Designing a minibinder against a Halobellus SRPBCC family protein

A tryptophan, set in a helix among arginines and a lysine, is the most distinctive residue of this site on an SRPBCC family protein from Halobellus. Nearby strands and loops supply further hydrophobic surface.

Target sequence, possibly one domain of the protein: MREVALSEFVLARPPAVHRALSPSEMVAAEGTFEIADTREDEAGTAIVASAPGVTVLLRFQPRENGLAYTAAGEVGPFDHLETEVTVEPERNGSRVTMRSTVSLNLPVPFADRIAAWKRRGELRRALDELVDSVP

Starting binder: DERERYESLRIWLMFIFVDFAYDDDDDDDDDDDDDDDDDDEERRRIREDLLMAFRIVIKLLRSQ

Structure prediction before any mutation:
């Protein structure tokens, strides 16, 4: 199991950054999957993320200062995928941190290094898109 | 069930391999001139790991 984290300063106040956080836009910005379905309930948002031959169910949960999600289901490539986005005040703006923990469904120690590398690219794209979406 | 998981993993690893090829072939070296040596070693290591992971997954699928 491997952890990756990215953070960036945004010249916007935390409520504005938090309002720009969107589960569907985050999945789209990550760039690997498209959204096949979205469901909302009292526990949060569930997104069916798909690519040719791969389907992952992502369960998003609201957080006071951001959001978090996990991959669920038995058919995807992950044994574990958990991501948390936090938005905290910093000087005249916000510090946004995206943190992800991942392991693959493959019993070799270097598999998680591969997954972590890909997750970092996905989070970079998501963070860049979030920064661009904030007024 | 288990065969479908390995197929999902094989395909997902293929997406990583495609991502890898795009990064190398695009000639987009504009933003990371100063730190490329460490990134190059990591990318080479990941490429080798990816190839090994592919071989293992294919073997697992054949045993199904």
């Amino acid at each position: 199991m491997r952890e990756v984290a990215l953070s960036e300063f945004v010249l916007a106040r935390p409520p504005a950054v938090h309002r720009a956080l969107s589960p569907s836009e985050m999945v789209a910005a990550e760039g690997t999957f498209e959204i096949a379905d979205t469901r909302e309930d009292e526990a949060g948002t569930a997104i069916v993320a798909s690519a040719p031959g791969v389907t992952v169910l992502l369960r998003f949960q609201p957080r006071e200062n951001g959001l978090a999600y996990t991959a669920a289901g038995e058919v995807g490539p992950f044994d574990h995928l958990e991501t948390e986005v936090t938005v905290e005040p910093e000087r005249n703006g916000s510090r946004v941190t995206m943190r992800s923990t991942v392991s693959l469904n493959l019993p070799v120690p270097f598999a998680d290094r591969i997954a972590a590398w890909k997750r970092r690219g996905e989070l970079r794209r998501a963070l860049d898109e979030l920064v661009d979406s904030v007024p | 069930d288990e065969r479908e998981r390995y197929e999902s993993l094989r395909i997902w690893l293929m997406f990583i391999f495609v991502d890898f090829a795009y990064d190398d072939d695009d000639d987009d070296d504009d933003d990371d001139d100063d730190d490329d040596d460490d990134d190059d070693e990591e990318r080479r290591r990941i490429r080798e790991d990816l190839l090994m992971a592919f071989r293992i997954v294919i073997k697992l699928l054949r045993s199904q």

The 64-residue binder had two helices joined by an acidic loop. Its first helix ran from the target's strands and loops to target Trp117 and Lys118, while its second lay along target Phe110, Arg113 and Ile114. All structures were modelled, and every effect on binding was judged by computation rather than measured. Each variant was made from, and compared with, the best design so far, called the current lead. Mutations always refer to the binder.

1. Ile11Gly and Ile16Trp replaced side chains touching target Gly53 and Val54, and target Trp117 and Lys118, respectively. The variant ranked far worse than the starting design and could not be placed reliably. Glycine may have loosened the helix, or tryptophan may have crowded the interface.

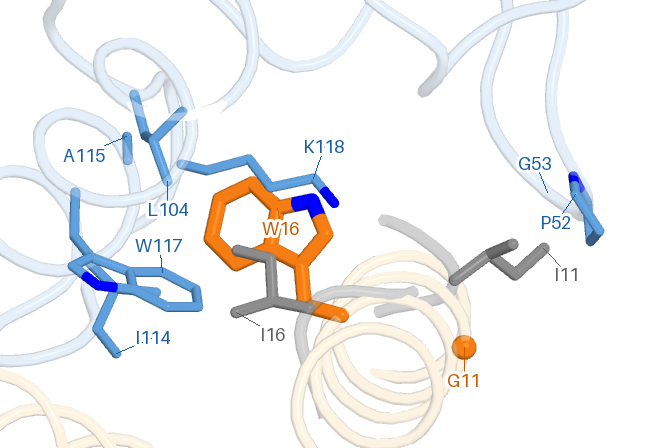
Ile16Trp and Ile11Gly near target Gly53, Trp117 and Lys118, with old side chains gray, new ones orange and target residues blue. These views use one predicted model apiece and draw its polar contacts as dashes; a bond that most other predictions lack is treated as absent in the text.

2. Ile11Ala shortened the side chain facing target Gly53 and Val54, while Asp28Met changed a loop residue with no lasting contact. The pair was predicted to improve binding and became the current lead. Ala11 kept Gly53 and Met28 stayed free; binder Trp12 gained target Ile114 and binder Phe15 gained target Thr32. Alanine, small and helix-favoring, perhaps let the helix settle differently, though the loop mutation may also have contributed.

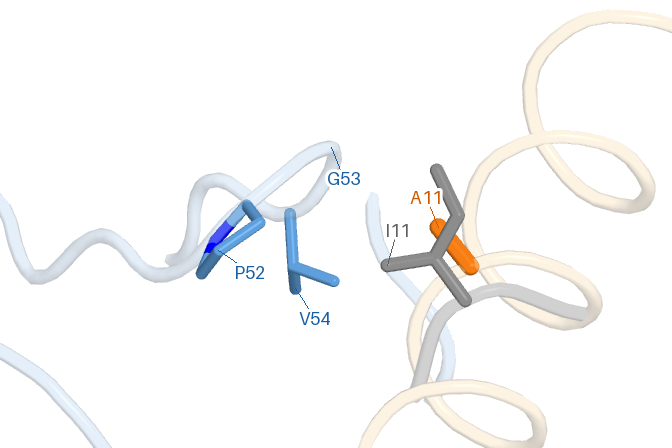
Ile11Ala beside target Pro52, Gly53 and Val54.

3. Leu9Ala, Phe20Met and Ile46Leu came together. Leu9 had rested against target Pro77, Leu104 and Leu106, Phe20 against Trp117, and Ile46 against Arg113 and Trp117. This variant scored below the current lead. Ala9 no longer reached Leu104, Met20 kept Trp117, and Leu46 traded Arg113 for Ile114. Thinner hydrophobic packing was a plausible cost.

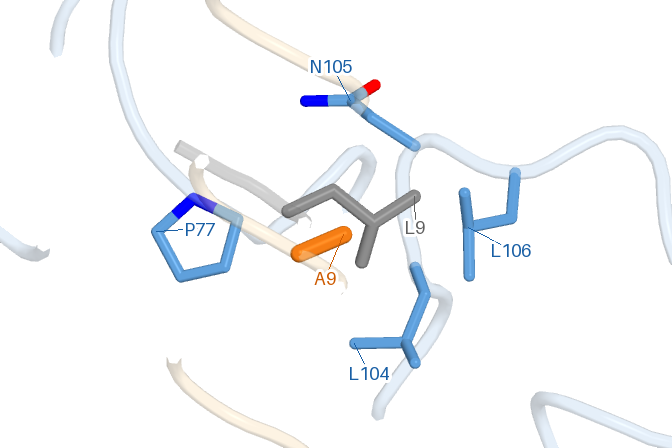
Leu9Ala with target Pro77, Leu104, Asn105 and Leu106.

4. Phe15Leu, Glu42Tyr and Val57Arg altered three separate patches. Phe15 had touched target Thr32 and Pro52, Glu42 had met Trp117 and formed a salt bridge with Arg120, and Val57 had touched Leu106. A far weaker binder was expected, and no dependable complex emerged. Placing a long, charged arginine against a leucine was one possible cause.

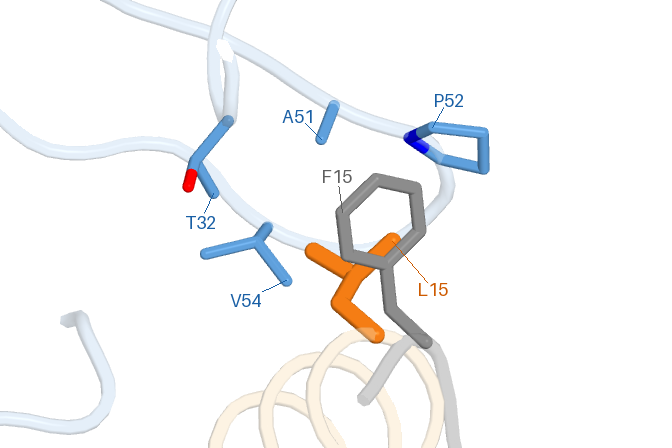
Phe15Leu with target Thr32, Ala51, Pro52 and Val54.

5. Leu9Ile reshaped the side chain against target Pro77, Leu104 and Leu106. Asp49Thr replaced an acid that touched target Phe110 and Ile114 and paired with Arg113. The combination ranked worse. Ile9 lost Leu104, and Thr49 kept its hydrophobic neighbors but lost Arg113 altogether. Being short and uncharged, threonine probably had little to offer that arginine.

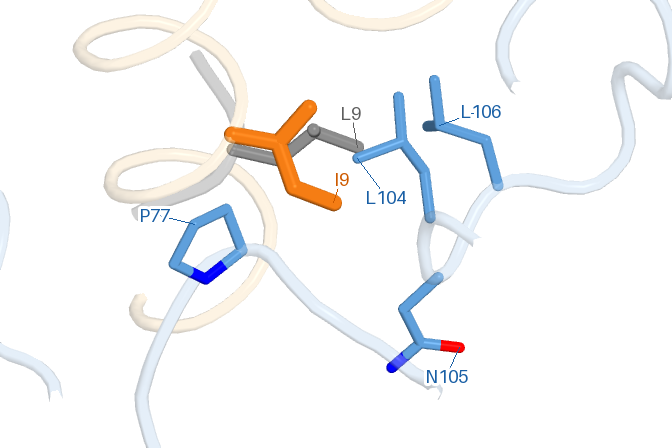
Leu9Ile with target Pro77, Leu104, Asn105 and Leu106.

6. Ala53Val enlarged a residue that only grazed target Leu106, Phe110 and Ile114, and Val57Asn replaced a contact with Leu106. Together they were predicted to impair binding severely, leaving the binder's placement uncertain. Valine may have lacked room at 53, or the polar asparagine may have suited Leu106 poorly, as suspected for arginine in variant 4.

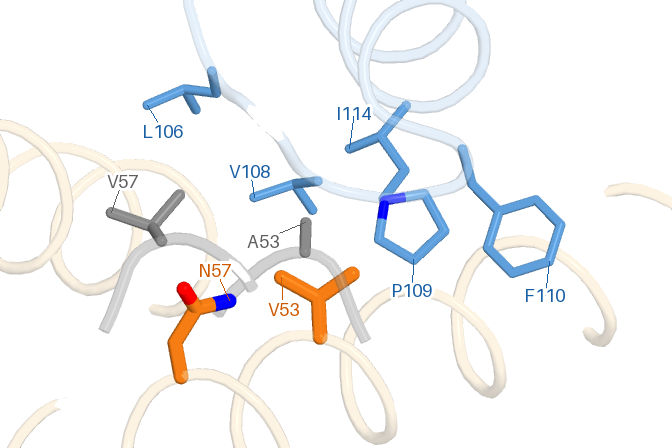
Ala53Val and Val57Asn near target Leu106, Phe110 and Ile114.

7. Trp12Tyr changed the ring lying among target Pro77, Phe78, Leu104, Ile114, Ala115 and Lys118, and Asp25Asn neutralized a free loop residue. The variant scored above the current lead and replaced it. Tyr12 gave up Ile114 and Ala115 but reached target Phe33, while binder Ile16 gained target Ile114 and Trp117. Asn25 made no steady contact. The smaller ring may have fitted this pocket better, although it was not tested alone.

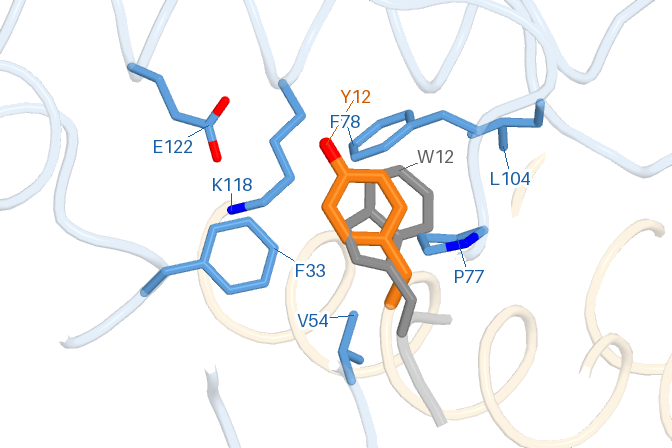
Trp12Tyr among target Phe33, Pro77, Phe78, Leu104 and Lys118.

8. Asp29Glu lengthened a loop residue without a partner, and Ile46Arg replaced a side chain lying on target Ile114 and Trp117. The result ranked far worse, with no trustworthy binding geometry. Arginine was the likelier cause, since it put a positive charge on hydrophobic surface near target Arg113.

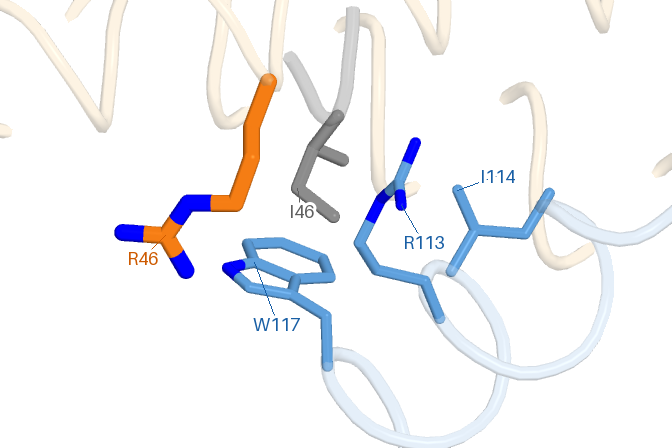
Ile46Arg near target Arg113, Ile114 and Trp117, with the variant overlaid on the earlier design's pose.

9. Leu9Phe and Ala11Val both added bulk. Leu9 had contacted target Pro77, Leu104, Asn105 and Leu106, and Ala11 had contacted Gly53. Binding was predicted to be greatly impaired. Phe9 kept the same neighbors, Val11 shifted to target Val54, and binder Phe15 lost target Pro52 and Val54. Crowding was possible, but the contacts did not clearly explain so large a drop.

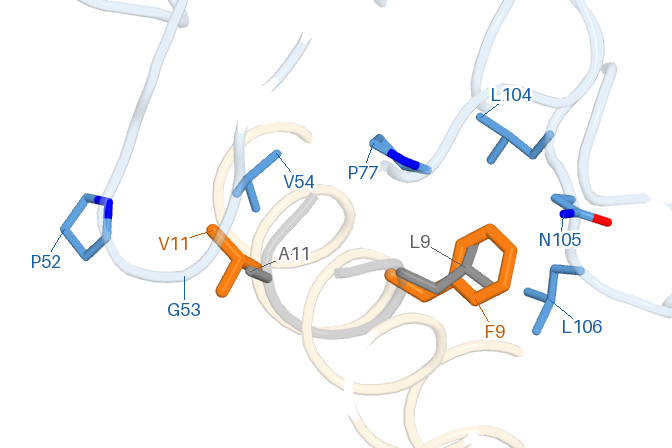
Leu9Phe and Ala11Val near target Gly53, Val54, Pro77 and Leu104.

10. Phe15Ser removed a ring touching target Thr32, Ala51, Pro52 and Val54, while Leu50Ile changed a residue that just brushed Ile114. The variant ranked about level with the current lead, which was retained. Ser15 hardly met the target, whereas Ile50 settled against Ile114. Either the ring mattered little or the new contact offset its loss.

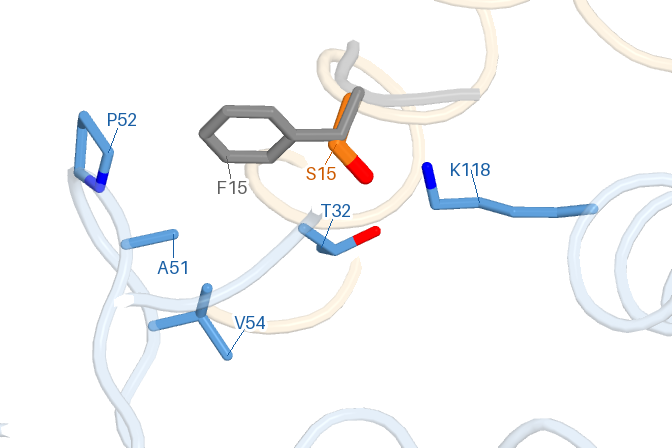
Phe15Ser with target Thr32, Ala51, Pro52, Val54 and Lys118.

11. Glu4Asn, Arg45Lys and Leu50His were combined. Glu4 had touched target Val75, Arg45 had lain against Arg113 despite their like charges, and Leu50 had skimmed Ile114. This design scored far below the current lead. Asn4 nearly lost Val75, Lys45 disengaged, and His50 met Ile114 and Trp117, while binder Ile46 lost target Ile114. A polar ring may have been ill suited to this hydrophobic patch, though the other losses could also have counted.

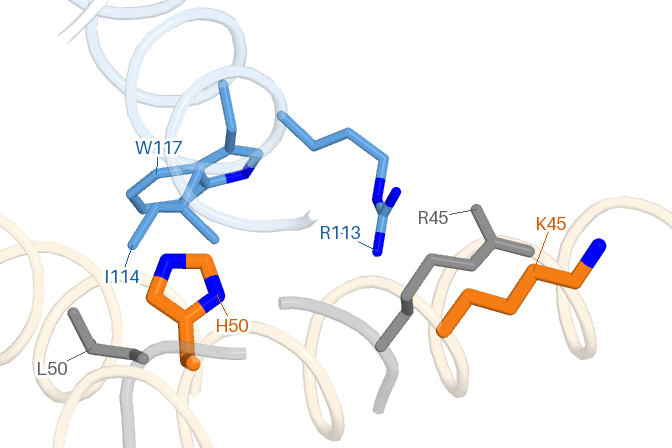
Leu50His and Arg45Lys near target Arg113, Ile114 and Trp117.

12. Glu42Ala removed the acid paired with target Arg120, and Ile46Arg again replaced the contact with Ile114 and Trp117. The variant was expected to be a much weaker binder, and its position on the target was unresolved. Sharing Arg46 with variant 8 strengthened the suspicion against that residue.

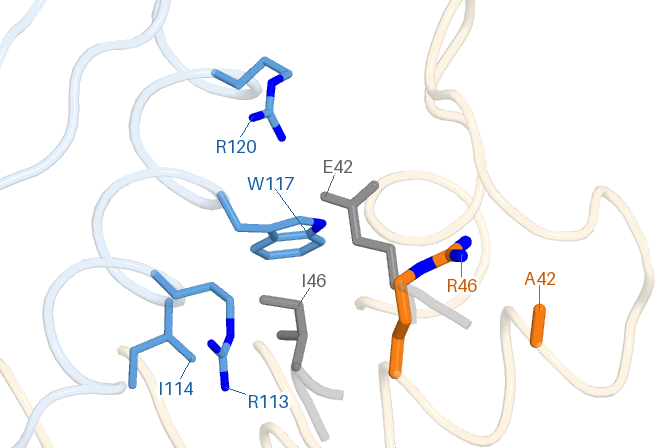
Ile46Arg and Glu42Ala near target Arg113, Trp117 and Arg120, with the variant overlaid on the earlier design's pose.

13. Phe15Trp, Asp49Tyr and Met52Asn followed. Phe15 had touched target Thr32, Ala51, Pro52 and Val54; Asp49 had met Phe110, Arg113 and Ile114; and binder Met52 had touched Phe110. Predicted binding was essentially unchanged, so the current lead stayed. Trp15 lost Val54 but hydrogen-bonded to the Pro52 backbone, and Asn52 kept Phe110. Tyr49 lay against Arg113, suggesting that a ring could stand in for the salt bridge.

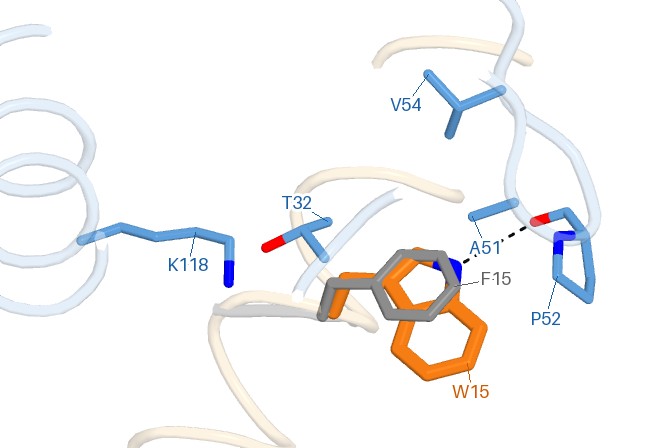
Phe15Trp with target Thr32, Ala51, Pro52, Val54 and Lys118.

14. Arg5Lys, Ser8His and Leu9Ile clustered on the first helix, where Arg5 had touched target Asn105, Ser8 had touched Gly76, and Leu9 had touched Pro77 and Leu104 through Leu106. The variant scored about the same and was not kept. Lys5 held Asn105, His8 spread across Val54 and Val75 through Pro77, and Ile9 again lost Leu104. That loss was apparently tolerable, or was offset by the histidine.

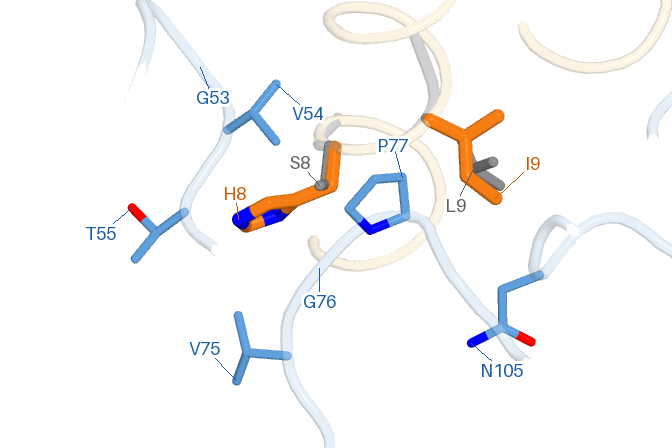
Ser8His and Leu9Ile near target Val54, Val75, Gly76, Pro77 and Asn105.

15. Ala11Val enlarged the residue facing target Gly53, and Glu42Arg reversed the charge paired with Arg120. The variant ranked neither better nor worse, leaving the current lead in place. Arg42 lost the salt bridge and only grazed target Trp117, so that bridge seemed dispensable. Val11 moved to Val54 as in variant 9, which pointed to Phe9, or its pairing with Val11, as the earlier problem.

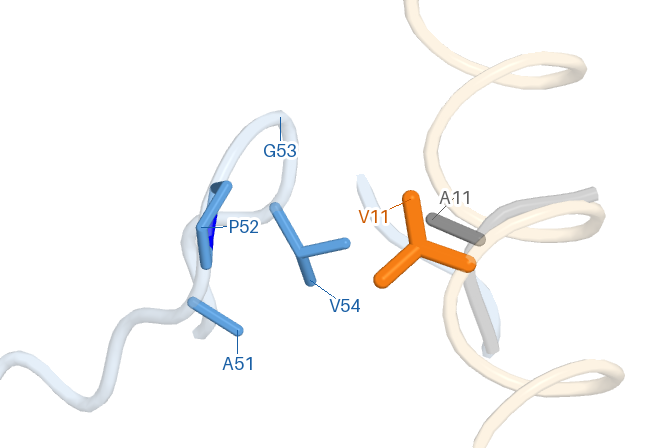
Ala11Val with target Ala51, Pro52, Gly53 and Val54.

16. Ile16Glu, Asp49Ile and Ile56Val were applied together. Ile16 had touched target Ile114, Trp117 and Lys118, Asp49 had paired with Arg113 beside Phe110 and Ile114, and Ile56 had touched Phe110. The variant ranked far worse. Glu16 lost Trp117 and formed no salt bridge with Lys118, Ile49 kept its neighbors without the charge pair, and Val56 left Phe110. Binder Asp19 also lost target Trp117 and Arg125. An unpaired acid beside Ile114 was plausibly costly.

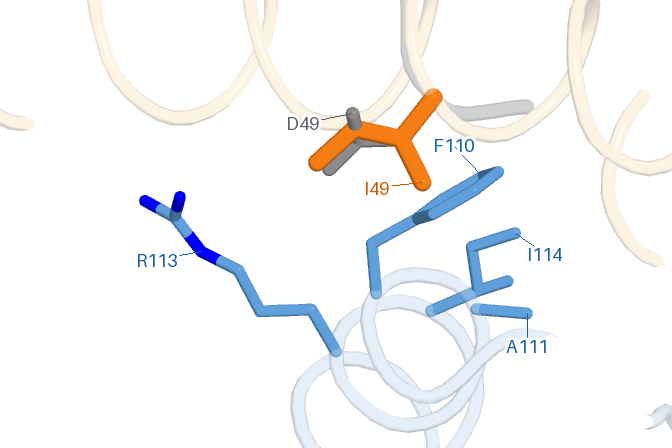
Asp49Ile with target Phe110, Ala111, Arg113 and Ile114.

17. Ile16Ala trimmed the contact with target Ile114, Trp117 and Lys118; Asp24Arg changed a free loop residue; and Leu50Ile changed one skimming Ile114. The variant was expected to be a stronger binder and became the current lead. Ala16 made only glancing contact, while Ile50 and binder Leu13 met Ile114. Arg24 hydrogen-bonded to the backbone of target Gly31 and, through its own backbone, to Arg125, despite their like charges. Binder Asn25 hydrogen-bonded to the target's Trp117 backbone. The newly engaged loop may have helped, but no mutation was isolated.

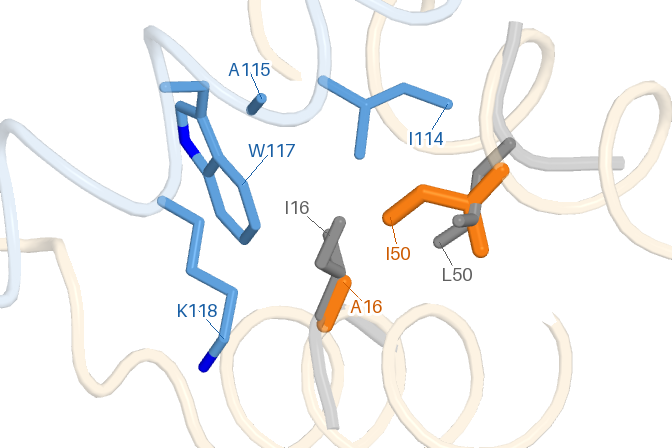
Ile16Ala and Leu50Ile near target Ile114, Ala115, Trp117 and Lys118.

18. Ile46Arg replaced a contact with target Trp117, and Met52Val replaced one with Phe110. The variant scored far below the current lead. Neither new side chain held the target, and binder Arg24 lost its bond to target Gly31. As in variants 8 and 12, arginine seemed a poor substitute for hydrophobic packing at 46.

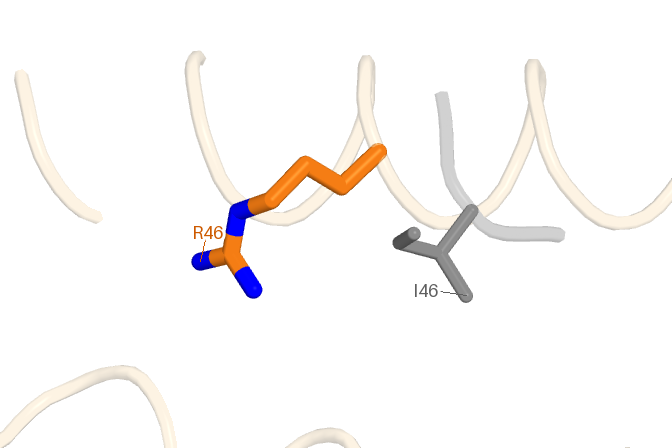
Ile46Arg, with the old binder overlaid on the new pose and no target residue close enough to be drawn.

19. Asp49Glu lengthened the acid beside target Phe110, Arg113 and Ile114, and Leu60Lys changed a residue barely reaching Leu106. No clear change in binding was predicted, and the current lead stood. Glu49 preserved the salt bridge and Lys60 had no lasting partner, suggesting that either acid could serve and that position 60 was peripheral.

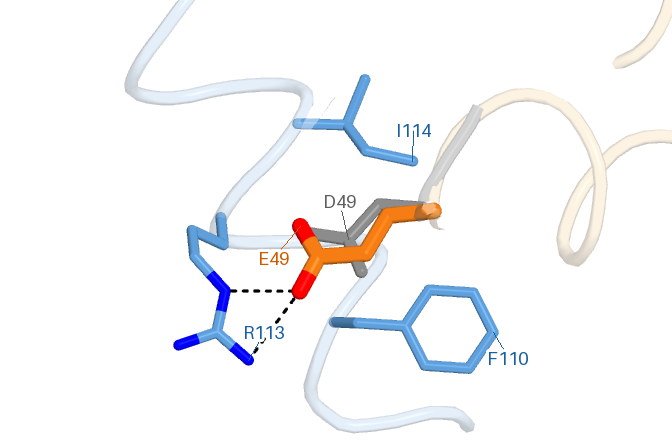
Asp49Glu with target Phe110, Arg113 and Ile114.

The best design was variant 17, which carried Ile11Ala, Trp12Tyr, Ile16Ala, Asp24Arg, Asp25Asn, Asp28Met and Leu50Ile. It ranked far better than the start, and its interface was predicted with confidence.

Final binder: DERERYESLRAYLMFAFVDFAYDRNDDMDDDDDDDDDDDDEERRRIREDILMAFRIVIKLLRSQ

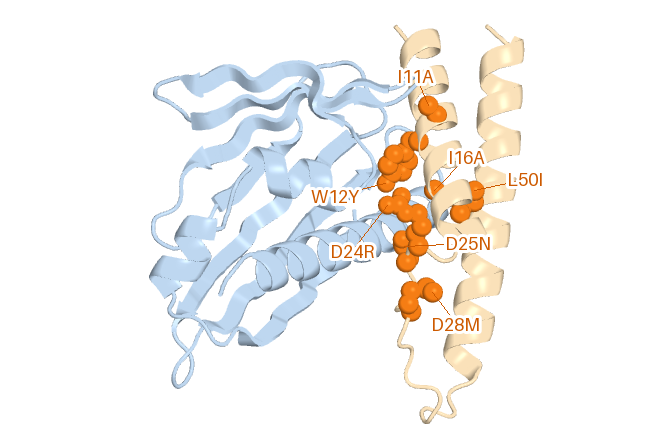
The final complex, with the target pale blue, the binder pale orange and side chains that differ from the start as orange spheres.

The predictions favored hydrophobic contact along both binder helices, although mutations were always tested in groups. On the first helix, they favored leucine or isoleucine at 9 against target Pro77 and Leu106, tyrosine at 12 among target Phe78, Leu104 and Lys118, and alanine at 11 and 16. On the second, they favored isoleucine at 46 against target Trp117 and at 50 against Ile114, with Ala53 and Val57 retained near target Leu106.

Polar contacts bordered this core. Binder Asp19 paired with target Lys118 and Arg125, and binder Arg24 and Asn25 hydrogen-bonded to the target backbone. Position 49 suited an acid, or possibly tyrosine, against target Arg113, while binder positions 15, 42 and 60 appeared more forgiving. The predictions argued most consistently against arginine at 46 and, less certainly, against polar or charged residues at 57, phenylalanine at 9, glycine at 11, tryptophan or glutamate at 16, and histidine at 50.